The target was a phage protein with the sequence: MIDVTTVSQNDPFEFQVTVKEKDSESQHRVTMGSDDYHKLGGNDTSPEECIEAAFRFLLDREPKESILGKFDVSVISRYFPEFRDKFPDYLKA

The starting binder was an antibody Fv with the sequence: VH: QVQLVQSGAEVKKPGASVKVSCKASGYISSFSEINWVRQATGQGLEWMGWIALLFGVKGYAQKFQGRVTMTRNTSISTAYMELSSLRSEDTAVYYCARRDENARTPTLLYWGQGTTVTVSS VL: QSVLTQPPSVSAAPGQKVTISCSGSSSNIGGSYVSWYQQLPGTAPKLLIYDNDERASGIPDRFSGSKSGTSATLGITGLQTGDEADYYCGTTDTSRIGSLVFGGGTKLTVL

Predicted complex (target, then binder):
């Protein structure tokens, strides 16, 4: 379960993300600039939905313990070059 | 404790290649990476590229595309930077550096001691 | 020319305050986070500031950072002769995924 709470709606957007599993949880502080938001989500996706989709992408590839505790979303493409190509698959239809 | 230890100084002729090693100690994760930065005498810092230690994802600065190759050997926690077709302008100190995992974007916290590469006829 | 512009040099007397500027664009400083490095003569660079205004571990609070729009500033108060060094700003280039960029450097002289 991925729980996204908005900390700031100013540019950059800032979120507290909690990833809950059966016996554990992890916490992450994440930022997203407005330019990145528009490239990722566009008109039909809230900032929170973009972050949730980004975490679904990450969790398909690594355990929650390997996700950085603090990062800007631009970092994801650095470690996962396929992020921009695959990200639309993680948005809810 | 994180330390980066680089290979020794090199003297090369124009047209040759040089390969610098950087051994990392300490914890290695999916986000452990080595960046390569060079500095000619009296000049500023110039980023060359990076490689992730665990999975080998990498990227090069456009200026060095086609001349630089970055590799790693995960079993000995060592990254390598090879620069080919050397010219006198490549004379510099070459640093490896490891990102701060507490920073929101790549920021270079741990630096190797530097490797002097001299390119002379 | 460097992508990020810094003054080539600054100077002040011991005990005084200086600022070092770093000018960029929306594709680097404006869209990312700024770091600052100190390089003492003959040594590797040392991280001072990350995430615009956070001090690296062990860095005294007389070093400070800030960012506004496409510009960043390093502040140093209570100058000491040991602060004489080259100072570099750095950030990521959002137009080139994975790329880091540095300013041209500022030589601080403490007189």
């Amino acid at each position: 379960m991925i729980d996204v709470t908005t900390v700031s709606q100013n540019d950059p957007f800032e979120f507290q993300v909690t990833v809950k599993e059966k016996d554990s949880e992890s916490q992450h502080r994440v930022t997203m600039g407005s330019d990145d938001y528009h490239k990722l989500g566009g008109n039909d996706t809230s900032p929170e939905e973009c972050i949730e989709a980004a975490f679904r992408f990450l969790l398909d590839r690594e355990p929650k313990e390997s996700i950085l505790g603090k990062f800007d979303v631009s970092v994801i493409s650095r470690y996962f070059p396929e992020f921009r190509d695959k990200f639309p698959d993680y948005l809810k239809a | 404790q994180v330390q980066l230890v680089q290979s020794g100084a090199e003297v090369k002729k124009p047209g040759a290649s040089v390969k610098v090693s950087c051994k990392a100690s300490g914890y290695i994760s999916s986000f452990s990476e080595i960046n390569w930065v060079r500095q000619a005498t009296g000049q500023g810092l110039e980023w060359m590229g990076w490689i992730a230690l665990l999975f080998g994802v990498k990227g090069y600065a456009q200026k060095f595309q086609g001349r630089v190759t970055m590799t790693r050997n995960t079993s000995i926690s060592t990254a390598y930077m090879e620069l080919s077709s050397l010219r006198s302008e490549d004379t510099a100190v070459y640093y490896c550096a490891r990102r701060d995992e507490n920073a929101r974007t790549p920021t270079l916290l741990y630096w190797g001691q530097g490797t002097t590469v001299t390119v002379s006829s | 020319q460097s992508v990020l512009t810094q003054p080539p040099s600054v100077s002040a007397a011991p005990g005084q305050k200086v600022t070092i500027s770093c000018s960029g664009s929306s594709s680097n400083i404006g869209g990312s986070y700024v770091s600052w490095y100190q390089q003492l003569p003959g040594t590797a660079p040392k991280l001072l500031i990350y995430d615009n205004d956070e001090r690296a571990s062990g860095i005294p609070d007389r070093f400070s950072g800030s960012k506004s729009g496409t510009s960043a500033t390093l502040g140093i108060t209570g100058l000491q002769t040991g602060d004489e060094a080259d100072y570099y700003c750095g950030t990521t280039d959002t137009s080139r995924i994975g790329s880091l960029v540095f300013g041209g450097g500022t030589k601080l002289t403490v007189l």

Residues are numbered sequentially along each chain, rather than by an antibody convention. Binder residues carry the label VH or VL, and residues without a chain label belong to the target. All structures and binding effects described here were model predictions, and experiments might show something different.

The site combined a helical face of the target, bearing S74, V75, R78 and Y79, with the nearby stretch from S66 to L68 and a strand surface that included T31, K70, F71 and D72. In the starting complex, R78 formed a salt bridge with VH E33 and hydrogen bonds with VH N35 and the backbone of VL G98, while VH W50 and VH P106 lay against it. Its neighbour Y79 was hydrogen-bonded to VH E33 and VH R99 and flanked by VH F31 and VH W50. The strands were met by VH R104, VL Y33 and VL D51. Each trial made one or more swaps in the best design so far, termed the parent.

## Trial 1: VH S30T/F31R/V57Y/R99H

With VH S30T/F31R/V57Y/R99H in place, predicted binding fell. In CDR-H1, VH F31 had rested against S66, I67, L68 and Y79. Arginine kept the packing with L68 and Y79, and added a salt bridge to E62 and a hydrogen bond to the S66 backbone. VH T30 stayed peripheral, VH Y57 met Y79 and F80 where valine had met P81, and VH H99 lost the hydrogen bond to Y79. The new polar contacts apparently did not repay the losses, although no single swap could be blamed. The parent was kept.

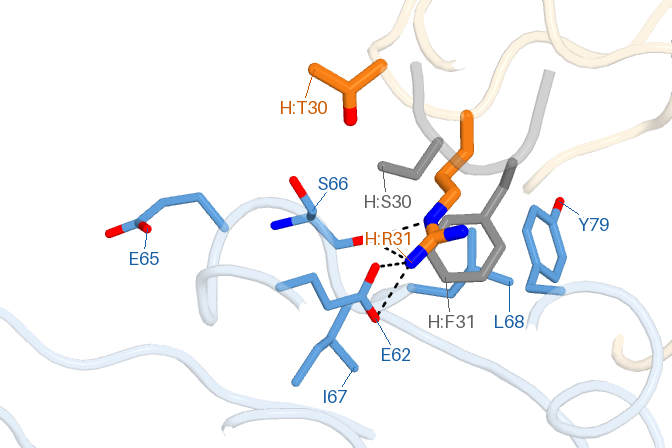
VH F31R and VH S30T beside target E62, E65, S66, I67, L68 and Y79, with old side chains in gray, new ones in orange and target residues in blue. Here and below, any dashes link polar atoms that lie close in one sampled model; the text counts only contacts that most of the models share.

## Trial 2: VL I97S

This trial introduced VL I97S, and predicted affinity was roughly maintained. The isoleucine, in CDR-L3, had leaned on S77, whereas serine made no lasting contact. That packing therefore seemed to contribute little, and the swap was not carried forward.

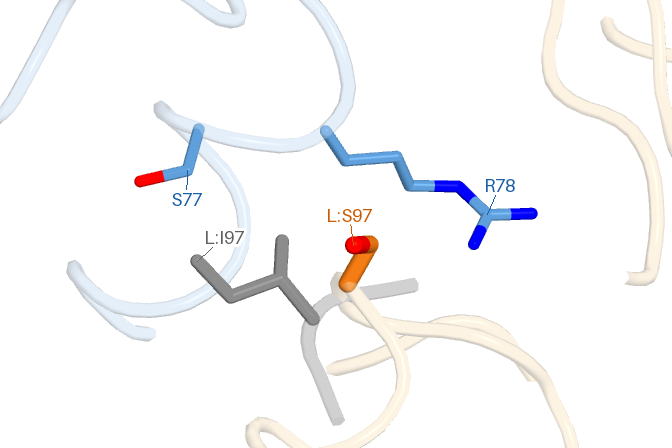
VL I97S beside target S77 and R78.

## Trial 3: VH N35W

The VH N35W variant, built from the parent, was predicted to be a much weaker binder. The CDR-H1 asparagine had formed a hydrogen bond with R78, and the variant could not be placed reliably on the target. A bulky indole probably both removed that bond and crowded the groups surrounding R78. The swap was discarded.

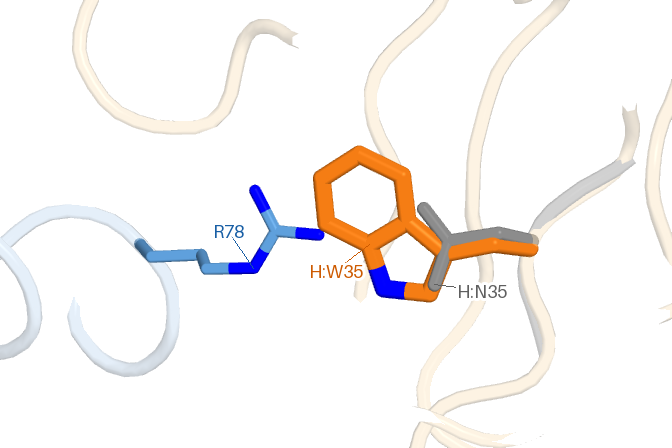
VH N35W near target R78, with the variant superimposed on the parent's pose.

## Trial 4: VH W50E

With VH W50E in place, modelled binding fell sharply. The CDR-H2 tryptophan had lain against R78 and Y79, and no dependable complex emerged without it. Glutamate might have been expected to pair with R78, but it offers no broad, flat surface for a guanidinium group or a tyrosine ring to rest on. Charge complementarity was apparently no substitute for that packing, and the parent stood.

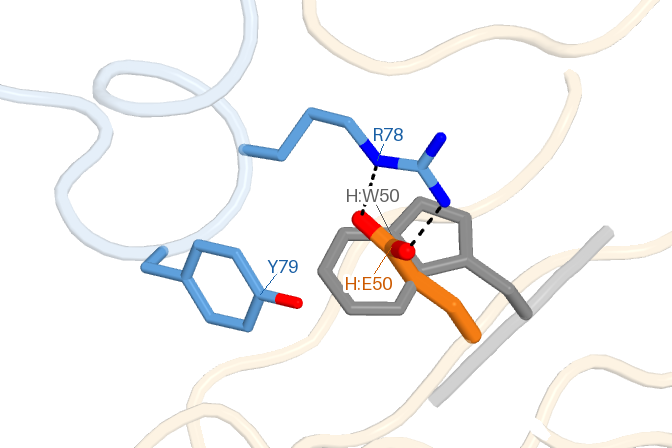
VH W50E beside target R78 and Y79.

## Trial 5: VH A103V

The swap was VH A103V, and predicted affinity worsened greatly. This CDR-H3 alanine had only grazed K70, so its contacts did not explain the size of the loss, and the variant's binding mode was uncertain. A β-branched side chain may have distorted the loop next to VH R104. Alanine was retained.

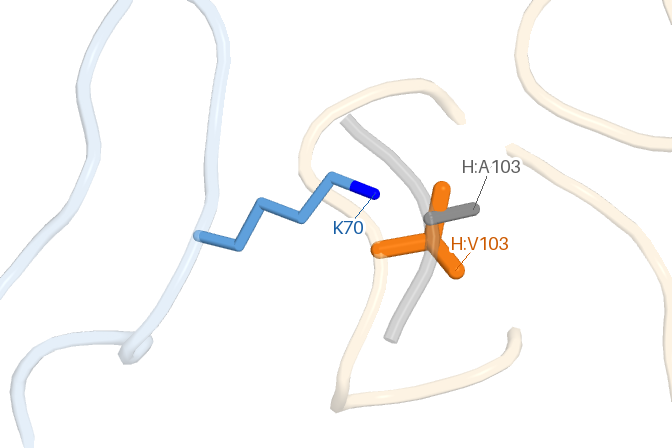
VH A103V near target K70, with the variant overlaid on the parent's pose.

## Trial 6: VH S30T/W50D and VL D51E/S99K

The variant carrying VH S30T/W50D and VL D51E/S99K was computed to bind far more weakly than the parent. It had no well-defined position on the target. In the parent, VL D51 in CDR-L2 had formed a salt bridge with K70, VL S99 had brushed R78, and VH S30 had lain at the rim of the site. Replacing VH W50 with an acid again removed the ring beside R78 and Y79, a plausible cause given trial 4, but the other swaps may have contributed. None was kept.

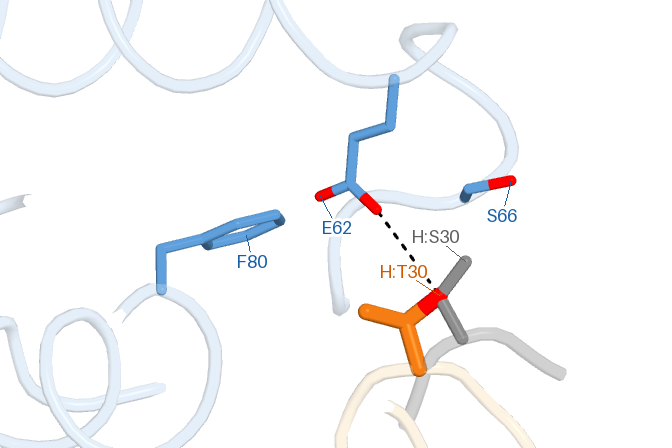
VH S30T with target E62, S66 and F80.

## Trial 7: VH W50Q

With VH W50Q in place, predicted binding dropped steeply. No trustworthy arrangement replaced the tryptophan's packing against R78 and Y79. Because glutamine is neutral and about the size of glutamate, the result suggested that the losses at this position arose mainly from the missing ring rather than from added negative charge. The parent was unchanged.

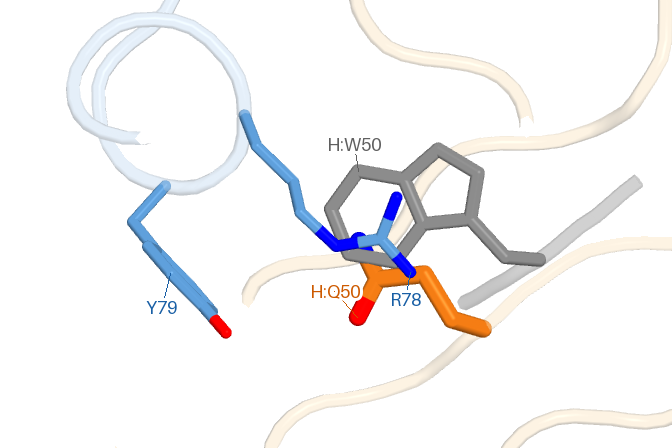
VH W50Q beside target R78 and Y79.

## Trial 8: VH R104D

This trial made the swap VH R104D, and computed affinity worsened markedly. The CDR-H3 arginine had formed a salt bridge with E14, stretched across T31, K70 and F71, and shared a main-chain hydrogen bond with D72, although its charge lay close to that of K70. The variant could not be positioned with confidence. Aspartate removed the like-charge pairing with K70, but was probably too short to cover the strands and may have been repelled by E14 and D72. It was not adopted.

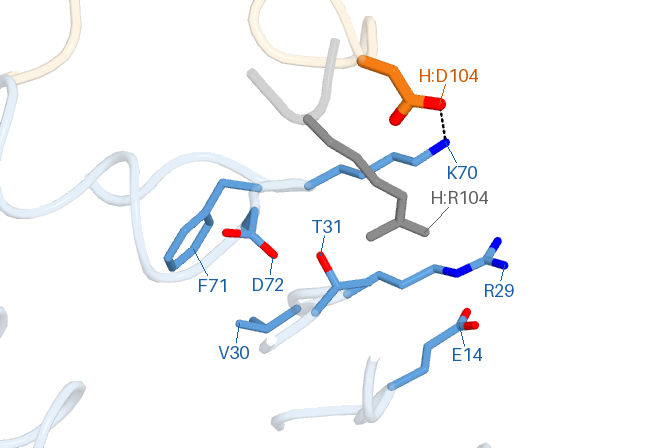
VH R104D among target E14, R29, V30, T31, K70, F71 and D72.

## Trial 9: VH R99D/R104A/T105G and VL I97G

Built from the parent, the variant with VH R99D/R104A/T105G and VL I97G was by far the weaker predicted binder. Its placement was unresolved. The swaps removed the VH R99 side chain that had bonded to Y79, the reach of VH R104 over the strands, the light contact of VH T105 with D72, S74 and V75, and the packing of VL I97 against S77. The glycines may also have loosened both CDR3 loops. These effects could not be separated, and the set was dropped.

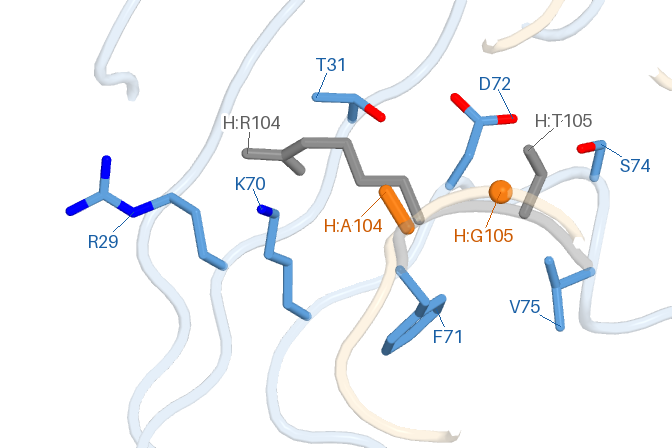
VH R104A/T105G superimposed on the parent's pose, with target R29, T31, K70, F71, D72, S74 and V75.

## Trial 10: VH R104G

With VH R104G in place, predicted binding fell. Glycine kept only a glancing contact with K70, and the Fv shifted on the target. VH S30 gained hydrogen bonding and packing with E62, but VH N35 lost its bond to R78, VH P106 its packing with R78, and VH W50 its packing with Y79. The side chain at VH position 104 thus appeared to help hold the wider interface in register. The parent was retained.

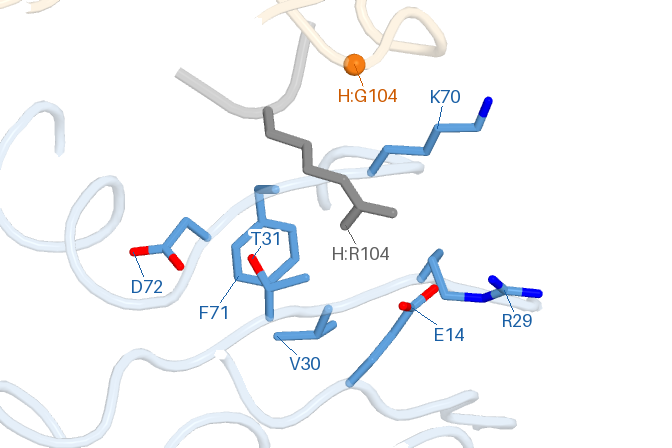
VH R104G among target E14, R29, V30, T31, K70, F71 and D72.

## Trial 11: VH R104Y

The swap was VH R104Y, and predicted affinity improved. Tyrosine preserved the packing against T31, K70 and F71 and the main-chain bond with D72, and it also reached R29. The salt bridge to E14 disappeared, as did the hydrogen bond from VH R99 to Y79. A large neutral ring probably suited this surface because it covered the strands without placing a positive charge beside K70. This variant became the parent.

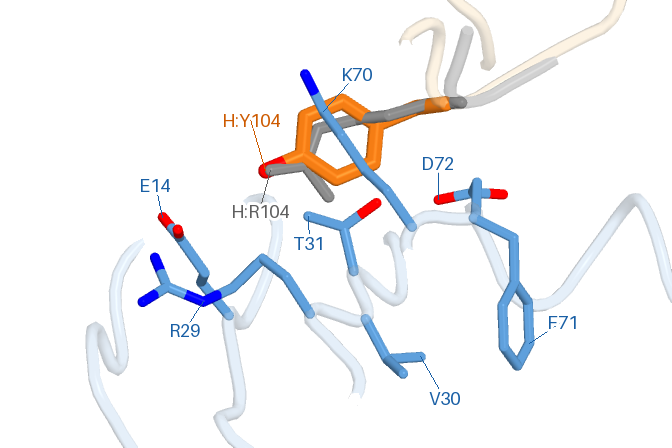
VH R104Y among target E14, R29, V30, T31, K70, F71 and D72.

## Trial 12: VH P106R

The VH P106R variant was modelled as a much weaker binder than its parent. The CDR-H3 proline had sat against R78, and no reliable complex was obtained with arginine. The swap probably brought like charges together while releasing the constraint that proline imposes on a loop. Proline was kept.

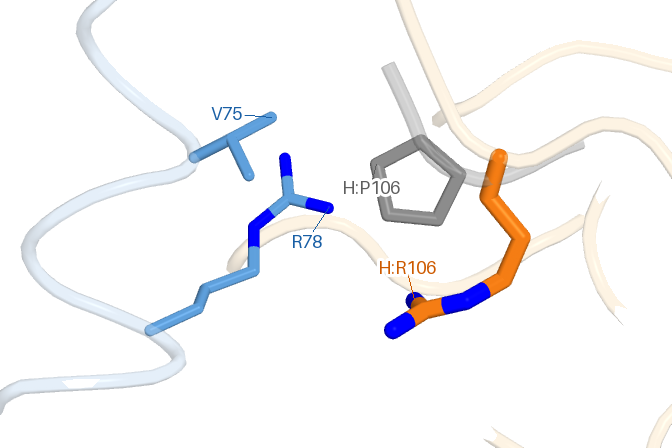
VH P106R beside target V75 and R78.

## Trial 13: VH S30G/R99A/A103T/Y104V

With VH S30G/R99A/A103T/Y104V in place, computed binding fell heavily. The bound geometry became uncertain. In the parent, VH S30, VH R99 and VH A103 had made only faint contacts, whereas VH Y104 had covered R29, T31, K70 and F71. Loss of that ring was one possible cause, and a β-branched residue at VH position 103, as in trial 5, was another. All of the swaps were discarded.

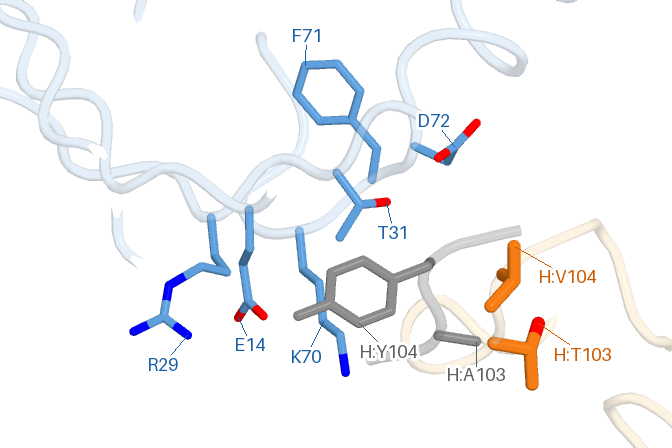
VH A103T/Y104V with target E14, R29, T31, K70, F71 and D72.

## Trial 14: VH F55L

This trial introduced VH F55L, and predicted affinity improved greatly. The CDR-H2 phenylalanine had made no persistent contact, whereas leucine settled against Y79 and F80. Elsewhere, VH F31 gained packing with F80, VH S30 formed a hydrogen bond with E62, and VH R99 recovered its bond to Y79. The smaller, more flexible side chain may have fitted where the rigid ring could not, letting neighbouring loops seat more closely. The swap joined VH R104Y in the new parent.

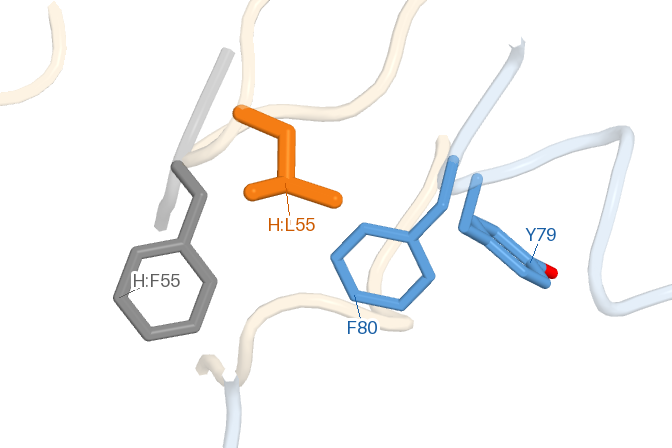
VH F55L beside target Y79 and F80.

## Trial 15: VH S30N/E33W/A103Q and VL Y33N

The variant with VH S30N/E33W/A103Q and VL Y33N was predicted to bind much more weakly than the parent. No convincing bound orientation was found. VH E33 had paired with R78 and bonded to Y79, VH S30 had bonded to E62, and VH A103 had skimmed K70 and F71. In CDR-L1, VL Y33 had bonded to T31 and lain against D72. Exchanging the counter-charge of R78 for a bulky ring was a likely contributor, though it was never tested alone. The parent stood.

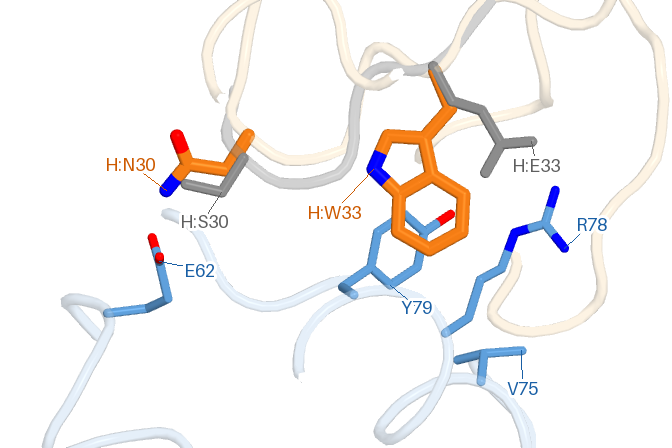
VH S30N/E33W overlaid on the parent's pose, with target E62, V75, R78 and Y79.

## Trial 16: VL T92V

With VL T92V in place, predicted binding stayed about level. Neither threonine nor the similarly shaped valine engaged the target steadily from this CDR-L3 position, which was consistent with the neutral result. The swap was not taken forward.

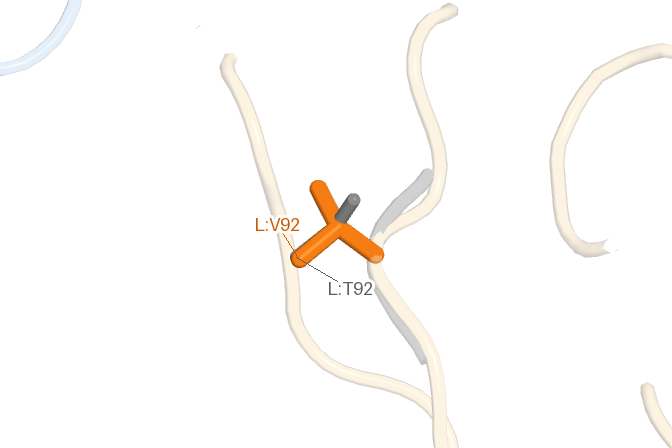
VL T92V, with no target residue near enough to be drawn.

## Trial 17: VH G56D/D100N/T105V and VL R96L

The swaps were VH G56D/D100N/T105V and VL R96L, and predicted affinity improved. VH V105 lightly touched D72, S74 and V75, as threonine had, and the other positions made no stable contact before or after. The contacts therefore did not explain the gain. Altered loop conformation or charge distribution may have been responsible, but no individual swap could be credited. The whole set was carried forward.

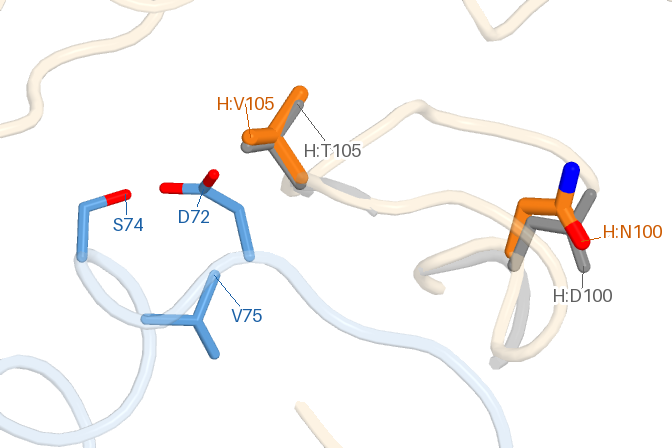
VH D100N/T105V with target D72, S74 and V75.

## The resulting design and the preferences of the site

The best design overall combined VH F55L/G56D/D100N/R104Y/T105V with VL R96L, giving the sequence: VH: QVQLVQSGAEVKKPGASVKVSCKASGYISSFSEINWVRQATGQGLEWMGWIALLLDVKGYAQKFQGRVTMTRNTSISTAYMELSSLRSEDTAVYYCARRNENAYVPTLLYWGQGTTVTVSS VL: QSVLTQPPSVSAAPGQKVTISCSGSSSNIGGSYVSWYQQLPGTAPKLLIYDNDERASGIPDRFSGSKSGTSATLGITGLQTGDEADYYCGTTDTSLIGSLVFGGGTKLTVL

It was predicted to bind far better than the starting Fv, and its interface was modelled with confidence.

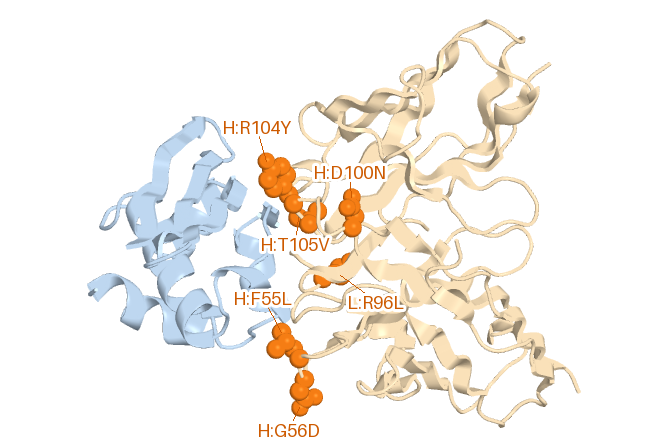
The whole final complex, with the target in pale blue, the binder in pale orange and side chains that differ from the start as orange spheres.

The predictions favored a binder that enclosed R78 and Y79, with a broad aromatic ring at VH W50, an acid at VH E33, proline at VH P106 and hydrogen bonding from VH R99 and the VL G98 backbone. Hydrophobic side chains at VH F31, VH L55 and VH V57 covered the adjoining patch of L68, Y79, F80 and P81, with leucine strongly preferred to phenylalanine at VH position 55. On the strands, the favored residue was the large, uncharged VH Y104, supported by VL Y33 at T31 and VL D51 at K70. Of these preferences, those at VH positions 50, 55, 104 and 106 rested on single swaps, and the rest only on contacts or combined swaps.

The predictions disfavored trading VH W50 for an acid or amide, placing aspartate or glycine at VH position 104, and putting arginine beside R78 at VH position 106. They also argued against added bulk at VH N35 and VH A103, even though neither was a prominent contact in the final complex.